# Fitting a helical minibinder to the nonpolar face of NsrR

A phenylalanine, flanked by alanines, leucines and valines along one helix, marks this site on the HTH-type transcriptional regulator NsrR from Alphaproteobacteria. All structures and effects described here were predicted by a model and, though plausible, remain untested by experiment.

Target sequence: MKITQFTDFSIRLLIYLSRHRDRVVTVREVAEYYDISAEHLKKIVRSLADLGHVQTVRGKHGGLRLGREPRDIALGHLFRQQENLALLPCHEPCDTCPIVECKLRSLVDNALMAFLAVFDGKTLADVI

Starting binder, 83 residues: GLSEEAIELVRFILEMSIRIAEKEGNEELRREFEETREFFEKAVNGETDNPNTTPEEDMEDAIRDAARLARALAKWLEEKANQ

Predicted structure:
């Protein structure tokens, strides 16, 4: 899933940068490490830079660095910003929704809510 | 059945929960999340180890287990922080 994978790779990128704080890291290097396309990674970098979690460095020796201390990157906030709570309650009329599919979506929403509670009070520092 | 989007979200929940449980040192919850992930993946592939359930019923059970385990992990983390 594009949205969830986006968040997963965002967290992986932040972990990688936190482990290589002694130098500027290139997009190519990270893309090769995680075996993801540079185009996908560039979109992730743009999103995280807009949020201030990643700093981009220009020039021939440019690349990426961590833009905040790991303890200042709240995981629950990051997840909510990037996923936009994709599993909102169903807005379709109930007479057009299969009862079994609606039940499964409700179960997934409950699991998501329970999981987000784990992230409350957690930062990048708690997963590096 | 579940949309591909929802399946990937459940995968993400389980994978991140395993990582958090491992990092925090809760081996019991790490193992339970891993077993739940394996069970969920079998159901997604249309497989079942239980002759009395369908793969869709197994998905339901796996998702309920994921929610229960996530609540247990959250509670355990809260109690650990209050030590």

At the start, binder helix 1 laid Phe12, Ile13 and Met16 against that phenylalanine, target Phe115, while binder helix 3 followed the target from Val100 to Val118. Each trial was compared with the reference, meaning the best design up to that point.

## Around target Phe115 and its helix

Trial 1 made Phe12Met and Ile13Met, and the binder was predicted to bind more tightly. Position 12 kept target Phe79 but exchanged Thr4, Thr7 and Phe115 for Asp8 and Ile11. Position 13 kept target Leu112 and Phe115 and traded Ala111 for Phe119. Flexible methionines may have fitted better among these aromatic rings, though neither was tested alone. Both entered the reference.

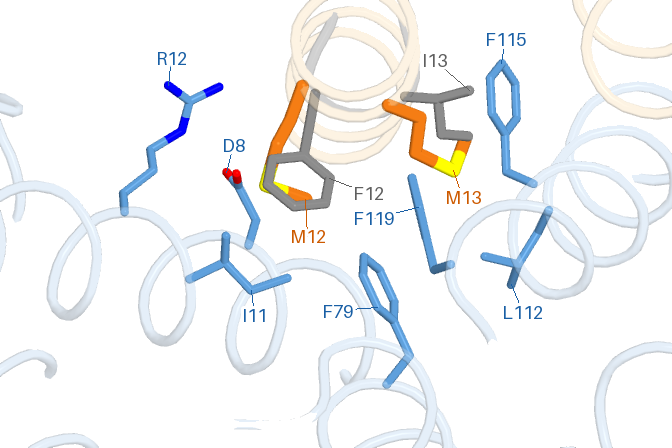
Phe12Met and Ile13Met, with old side chains gray, new ones orange, and target residues including Phe79, Phe115 and Phe119 blue. Only one of the repeated predictions is pictured each time, with dashes for its possible hydrogen bonds; a bond that most other predictions lack is treated as absent in the text.

Trial 2 paired Arg19Gln with Glu60Val, and the predicted effect was strongly negative. The binder could no longer be placed reliably. Its Arg19 had hydrogen-bonded to the backbone of target Val127, and its Glu60 had formed a salt bridge with target Lys103. Valine cannot supply that charge, which may account for part of the loss.

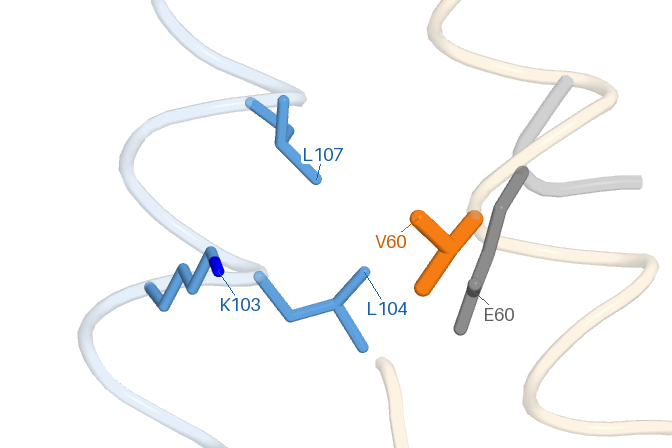
Glu60Val with target Lys103, Leu104 and Leu107.

With Glu56Met and Ala70Val in trial 3, the modelled interaction got much weaker, and no dependable pose emerged. Binder Glu56 had only grazed target Leu104, whereas Ala70 had sat against target Ala114 and Phe115. A branched valine may have crowded that close approach.

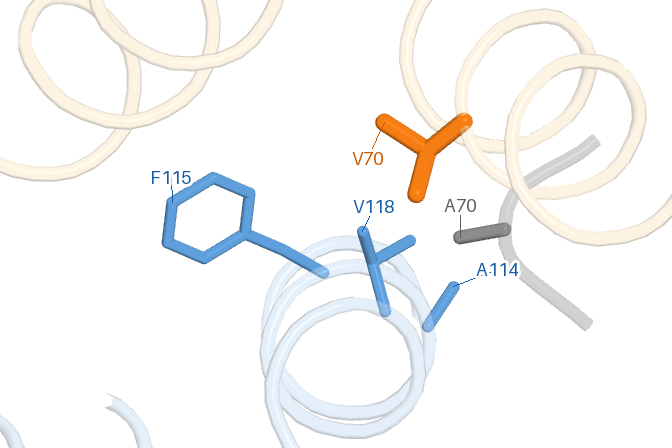
Ala70Val with target Ala114, Phe115 and Val118.

Met12Leu and Ile20Arg, in trial 4, were expected to hurt badly. The binder's position became uncertain. Its Met12 had touched target Ile11 and Phe79, and its Ile20 had rested on target Phe119, Lys122 and Val127. Arginine would bring positive charge into a largely nonpolar spot beside a lysine, a plausible cost.

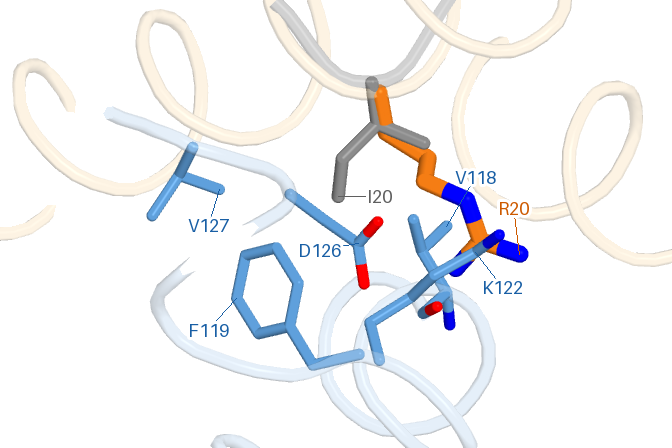
Ile20Arg with target Phe119, Lys122 and Val127.

Trial 5 tried Met13Gly and Arg19Phe, a pair predicted to be harmless but no improvement. In a shifted pose, Gly13 only brushed the target's aromatic rings, while Phe19 gave up the backbone hydrogen bond and lay against target Ile11, Arg12 and Val127. New packing may have offset the lost methionine. The reference stayed.

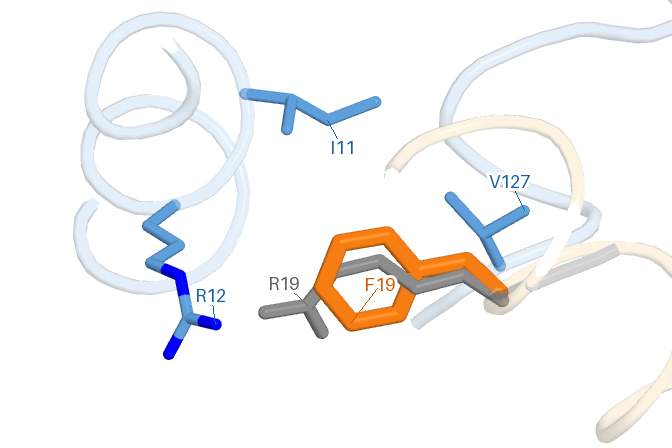
Arg19Phe with target Ile11, Arg12 and Val127.

Trial 6 combined Leu14Arg with Ile20Arg, and the variant was predicted to bind far more weakly. It had no trustworthy placement. Binder Leu14 had touched target Phe115, so both changes put charge where nonpolar packing had been. Ile20Arg was shared with trial 4, making it a suspect, though never an isolated one.

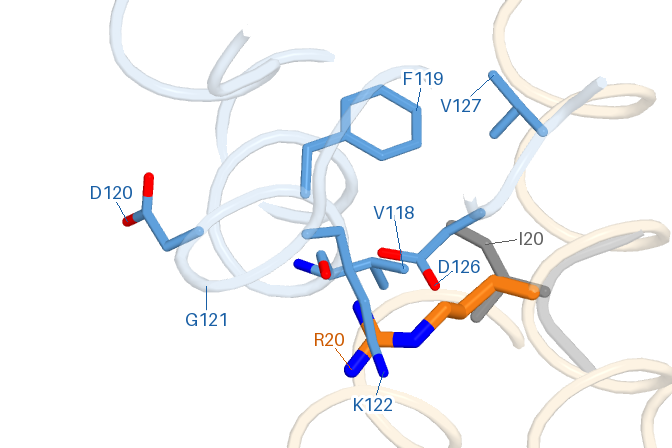
Ile20Arg amid target Val118, Phe119, Lys122 and Asp126.

## The target's N-terminal helix and the patch around Ala111

Trial 7 introduced Gly1Ser, Glu8Arg and Ala66Leu, and the modelled interaction got stronger. Binder Glu8 had paired with target Arg12 but sat near the like charge of target Asp8. Arg8 instead formed a salt bridge with that aspartate and touched target Thr4 and Gln5. Position 66 moved from target Phe115 to Ala111, while position 1 remained marginal. Better charge matching or the larger leucine could explain the gain, and all three changes were carried forward.

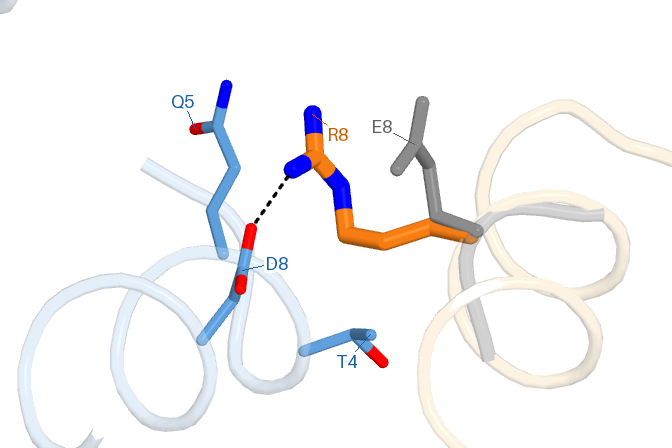
Glu8Arg with target Thr4, Gln5 and Asp8.

In trial 8, Ile63Gln and Leu66Gln were predicted to be very harmful. No reliable complex was obtained. Binder Ile63 had covered target Leu107 and Val108, and Leu66 had covered target Ala111. Those side chains offer an amide no hydrogen-bonding partner, so burying glutamines there was probably costly.

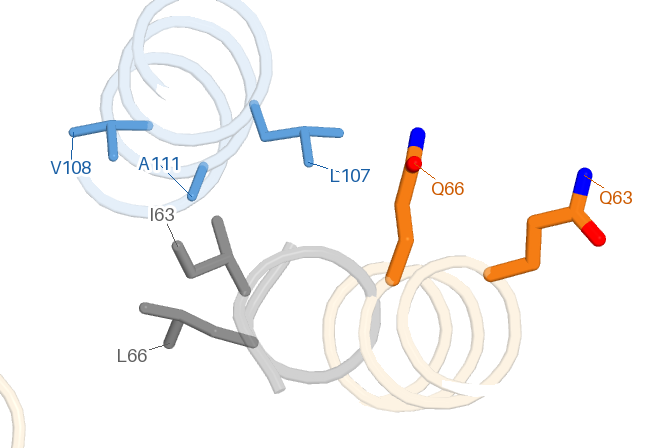
Ile63Gln and Leu66Gln with target Leu107, Val108 and Ala111.

Leu2Ile and Lys23Phe followed in trial 9, with a negative predicted effect. Binder position 2 left target Leu104 and Val108 for Glu101, and Phe23 lost the lysine's contact with target Asp126. The pose shifted, breaking the binder's Arg8 salt bridge. Either new side chain may have matched its surroundings less well.

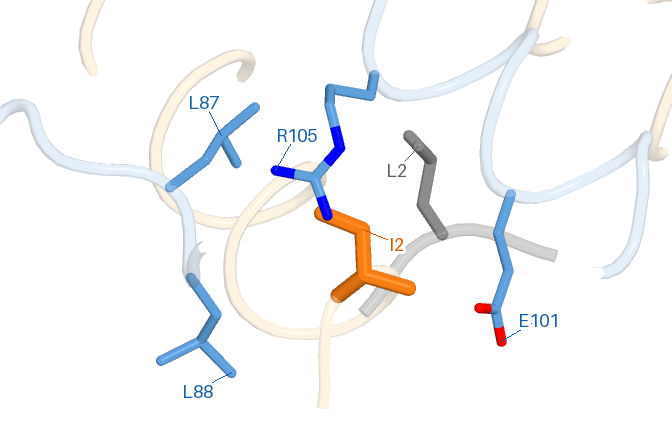
Leu2Ile with target Leu87, Leu88, Glu101 and Arg105.

Trial 10 made Met12Arg, Glu56Asn and Ala67Gly, which were expected to hurt greatly. As the binder shifted, position 12 left target Phe79 for Ile3 and a salt bridge with Glu83. Asn56 and Gly67 only skimmed their former partners, target Leu104 and Ala111. The new charge pair apparently could not repay the lost packing and a broken Arg8 bridge.

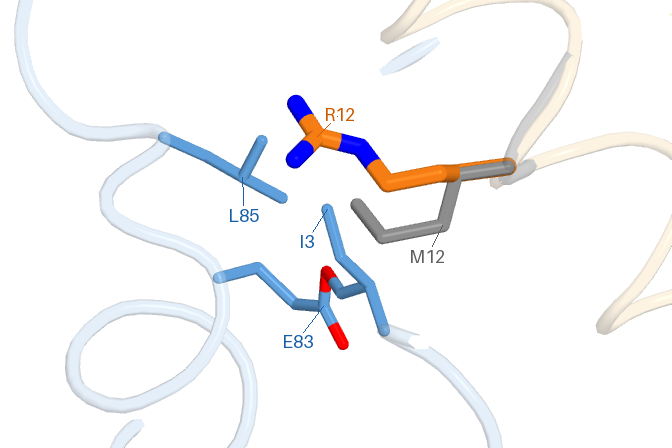
Met12Arg with target Ile3, Glu83 and Leu85.

After Met13Leu, Lys23Arg and Glu56Phe in trial 11, the binder was predicted to bind much more weakly. Leu13 kept target Leu112 and Phe115 but lost Ala111, Arg23 let go of target Asp126, and Phe56 added target Val100. The binder's Arg8 bridge also disappeared. These modest differences did not readily explain so large a drop.

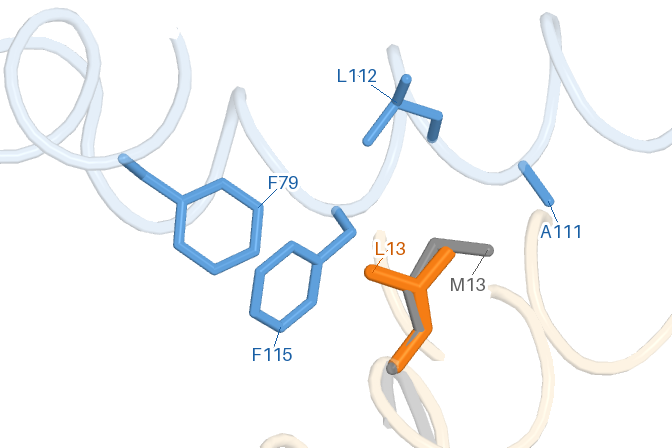
Met13Leu with target Phe79, Ala111, Leu112 and Phe115.

Trial 12 brought Arg8Asp, Val10Leu and Ile20Leu, and the modelled interaction got weaker. The binder's new Asp8 paired with target Lys2, replacing the bridge to target Asp8. Leu10 lost the valine's seat on target Val108, and Leu20 met target Phe119, Asp126 and Val127. Because the whole pose shifted, the cost was hard to assign.

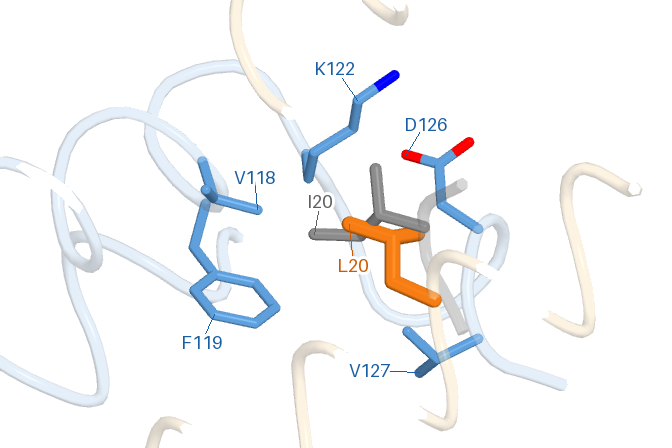
Ile20Leu with target Phe119, Asp126 and Val127.

For Arg19Ile, Ala67Phe and Leu73Phe in trial 13, the predicted effect was severely negative. The pose was left unresolved. Binder Ala67 had faced target Ala111 and Leu73 had met target Val118, where aromatic rings may have been too bulky. Isoleucine also could not reproduce the arginine's hydrogen bond to target Val127.

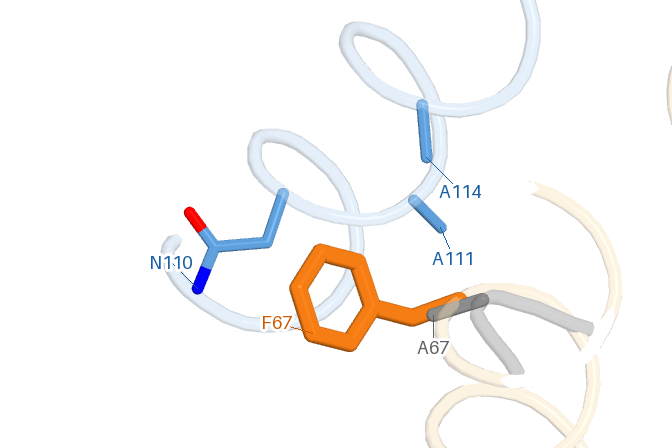
Ala67Phe with target Asn110, Ala111 and Ala114.

Trial 14 tested Arg8Ala and Glu15Pro, and predicted binding was about unchanged, so the reference stood. Neither new residue held a steady target contact. Binder Glu15 had only brushed target Arg12, but Arg8 had bridged to target Asp8, so that bridge seemed dispensable. Proline usually strains a helix, and the contacts did not explain why it was tolerated.

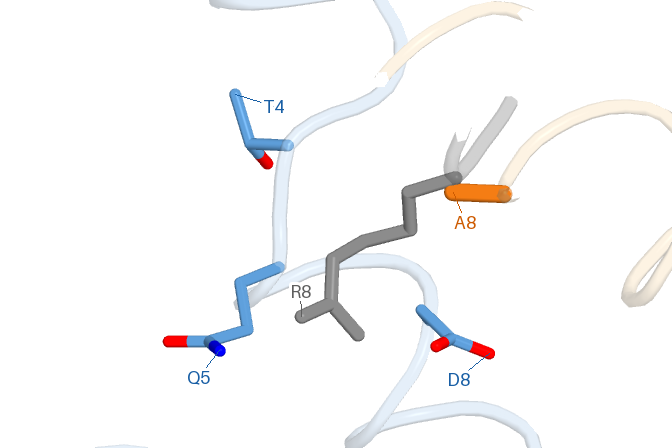
Arg8Ala with target Thr4, Gln5 and Asp8.

## Binder helix 1 and the target's C-terminal rim

Glu5Tyr and Met16Val, in trial 15, were predicted to be highly harmful. Binder position 5 traded a salt bridge with target Lys2 for contact with Leu87. Val16 kept target Phe115 and Phe119 and gained Phe79, but lost Ile11 and Val127. Valine may have been too short to span the patch that methionine covered.

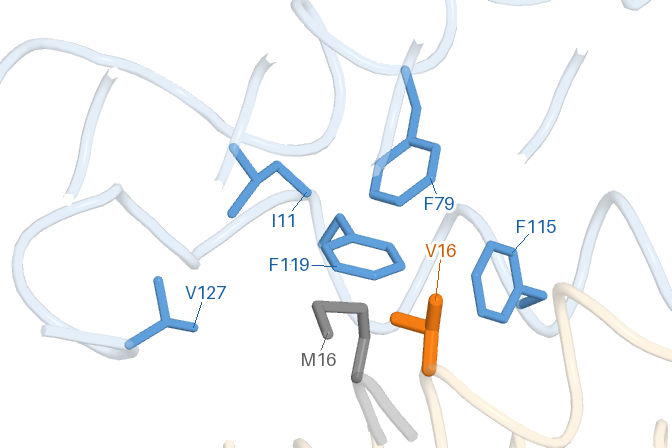
Met16Val with target Ile11, Phe79, Phe115, Phe119 and Val127.

Trial 16 made Ser17Asn, Ile20Leu and Ala70Asn, and the modelled interaction got far weaker. The binder took a different pose, with none of these residues steadily touching the target. Its Ser17 had been near target Phe115 and its Ala70 against target Ala114, so larger polar amides may have fitted poorly.

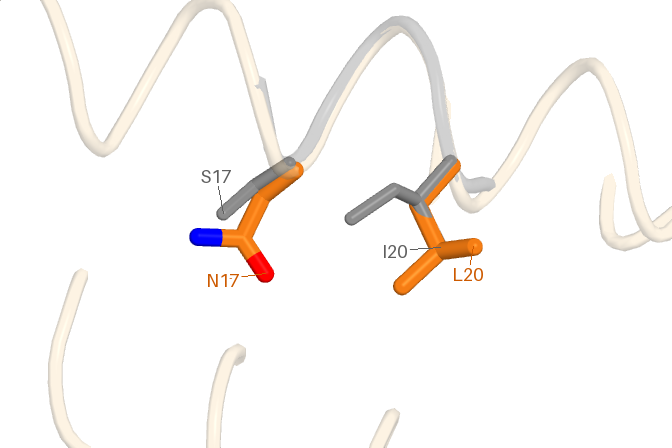
Ile20Leu and Ser17Asn, with no target residue close enough to draw.

In trial 17, Glu24Asn and Arg71Met were expected to hurt considerably. Asn24 lost the glutamate's salt bridge with target Lys122, along with its unfavorable proximity to Asp126. Met71, like the arginine, hardly reached target Ala114. The missing bridge may have mattered, although binder Arg8 and Leu9 also lost contacts.

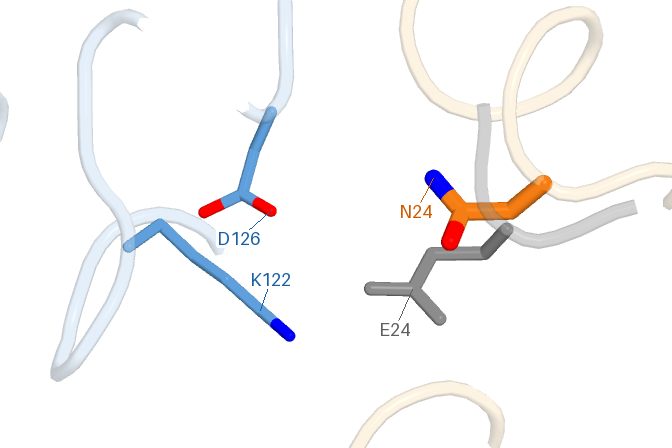
Glu24Asn with target Lys122 and Asp126.

Trial 18 paired Leu9Lys with Glu60Leu, giving a variant predicted to bind far more weakly. It could not be positioned with confidence. Binder Leu9 had nestled against target Phe79 and Leu112, an unlikely home for a charge. As in trial 2, replacing Glu60 also removed the partner of target Lys103.

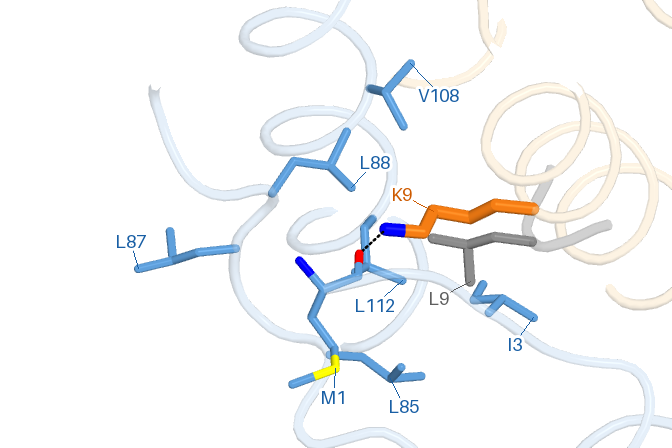
Leu9Lys with target Leu85, Val108 and Leu112.

Trial 19 combined Ile20Leu with Arg71Lys, and the predicted effect was positive. Leu20 kept target Lys122 and exchanged Val118 and Val127 for Phe119 and Asp126. Lys71 settled against target Ala114, which the arginine had only grazed. Either adjustment may have improved the fit, and both were kept. The losses in trials 12 and 16 therefore probably depended on the changes accompanying Ile20Leu.

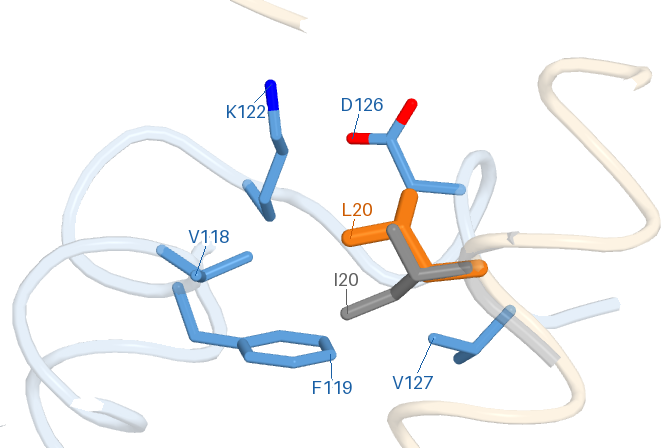
Ile20Leu with target Val118, Phe119, Lys122, Asp126 and Val127.

## The whole interface

The best design came from trial 19 and was predicted to bind far more tightly than the start. It carried Gly1Ser, Glu8Arg, Phe12Met, Ile13Met, Ile20Leu, Ala66Leu and Arg71Lys.

Final binder: SLSEEAIRLVRMMLEMSIRLAEKEGNEELRREFEETREFFEKAVNGETDNPNTTPEEDMEDAIRDLARLAKALAKWLEEKANQ

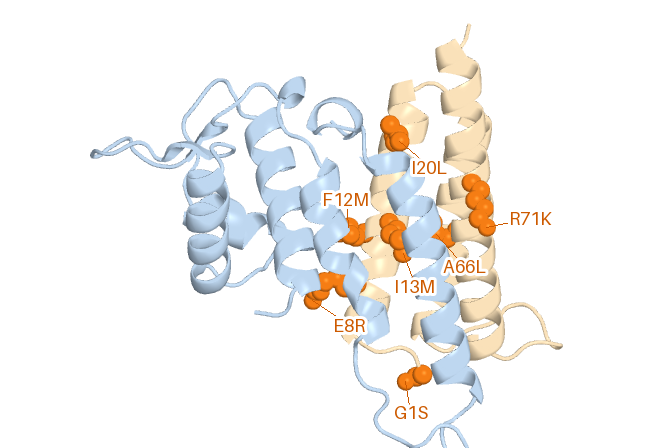
The final complex, with the target pale blue, the binder pale orange and side chains that differ from the start as orange spheres.

The predictions favored a nonpolar stripe on binder helix 1, made of Leu9, Met12, Met13, Met16 and Leu20, facing target Phe79, Leu112, Phe115 and Phe119. On binder helix 3, they favored aliphatic Ile63, Leu66 and Leu73, with small alanines at 67 and 70 opposite target Ala111 and Ala114.

At the edges, the favored designs kept binder Glu60 by target Lys103, Glu5 by target Lys2, and Lys23 and Glu24 at the target's C-terminal rim. Binder Arg8 and Arg19 suited target Asp8 and the Val127 backbone, although each, like Met13, was replaced in one combination without predicted loss.

Since changes always came in groups, these preferences are inferences. The predictions argued against charges or amides in the nonpolar core, extra bulk at binder positions 67 and 70, and removing the glutamates near the target's lysines.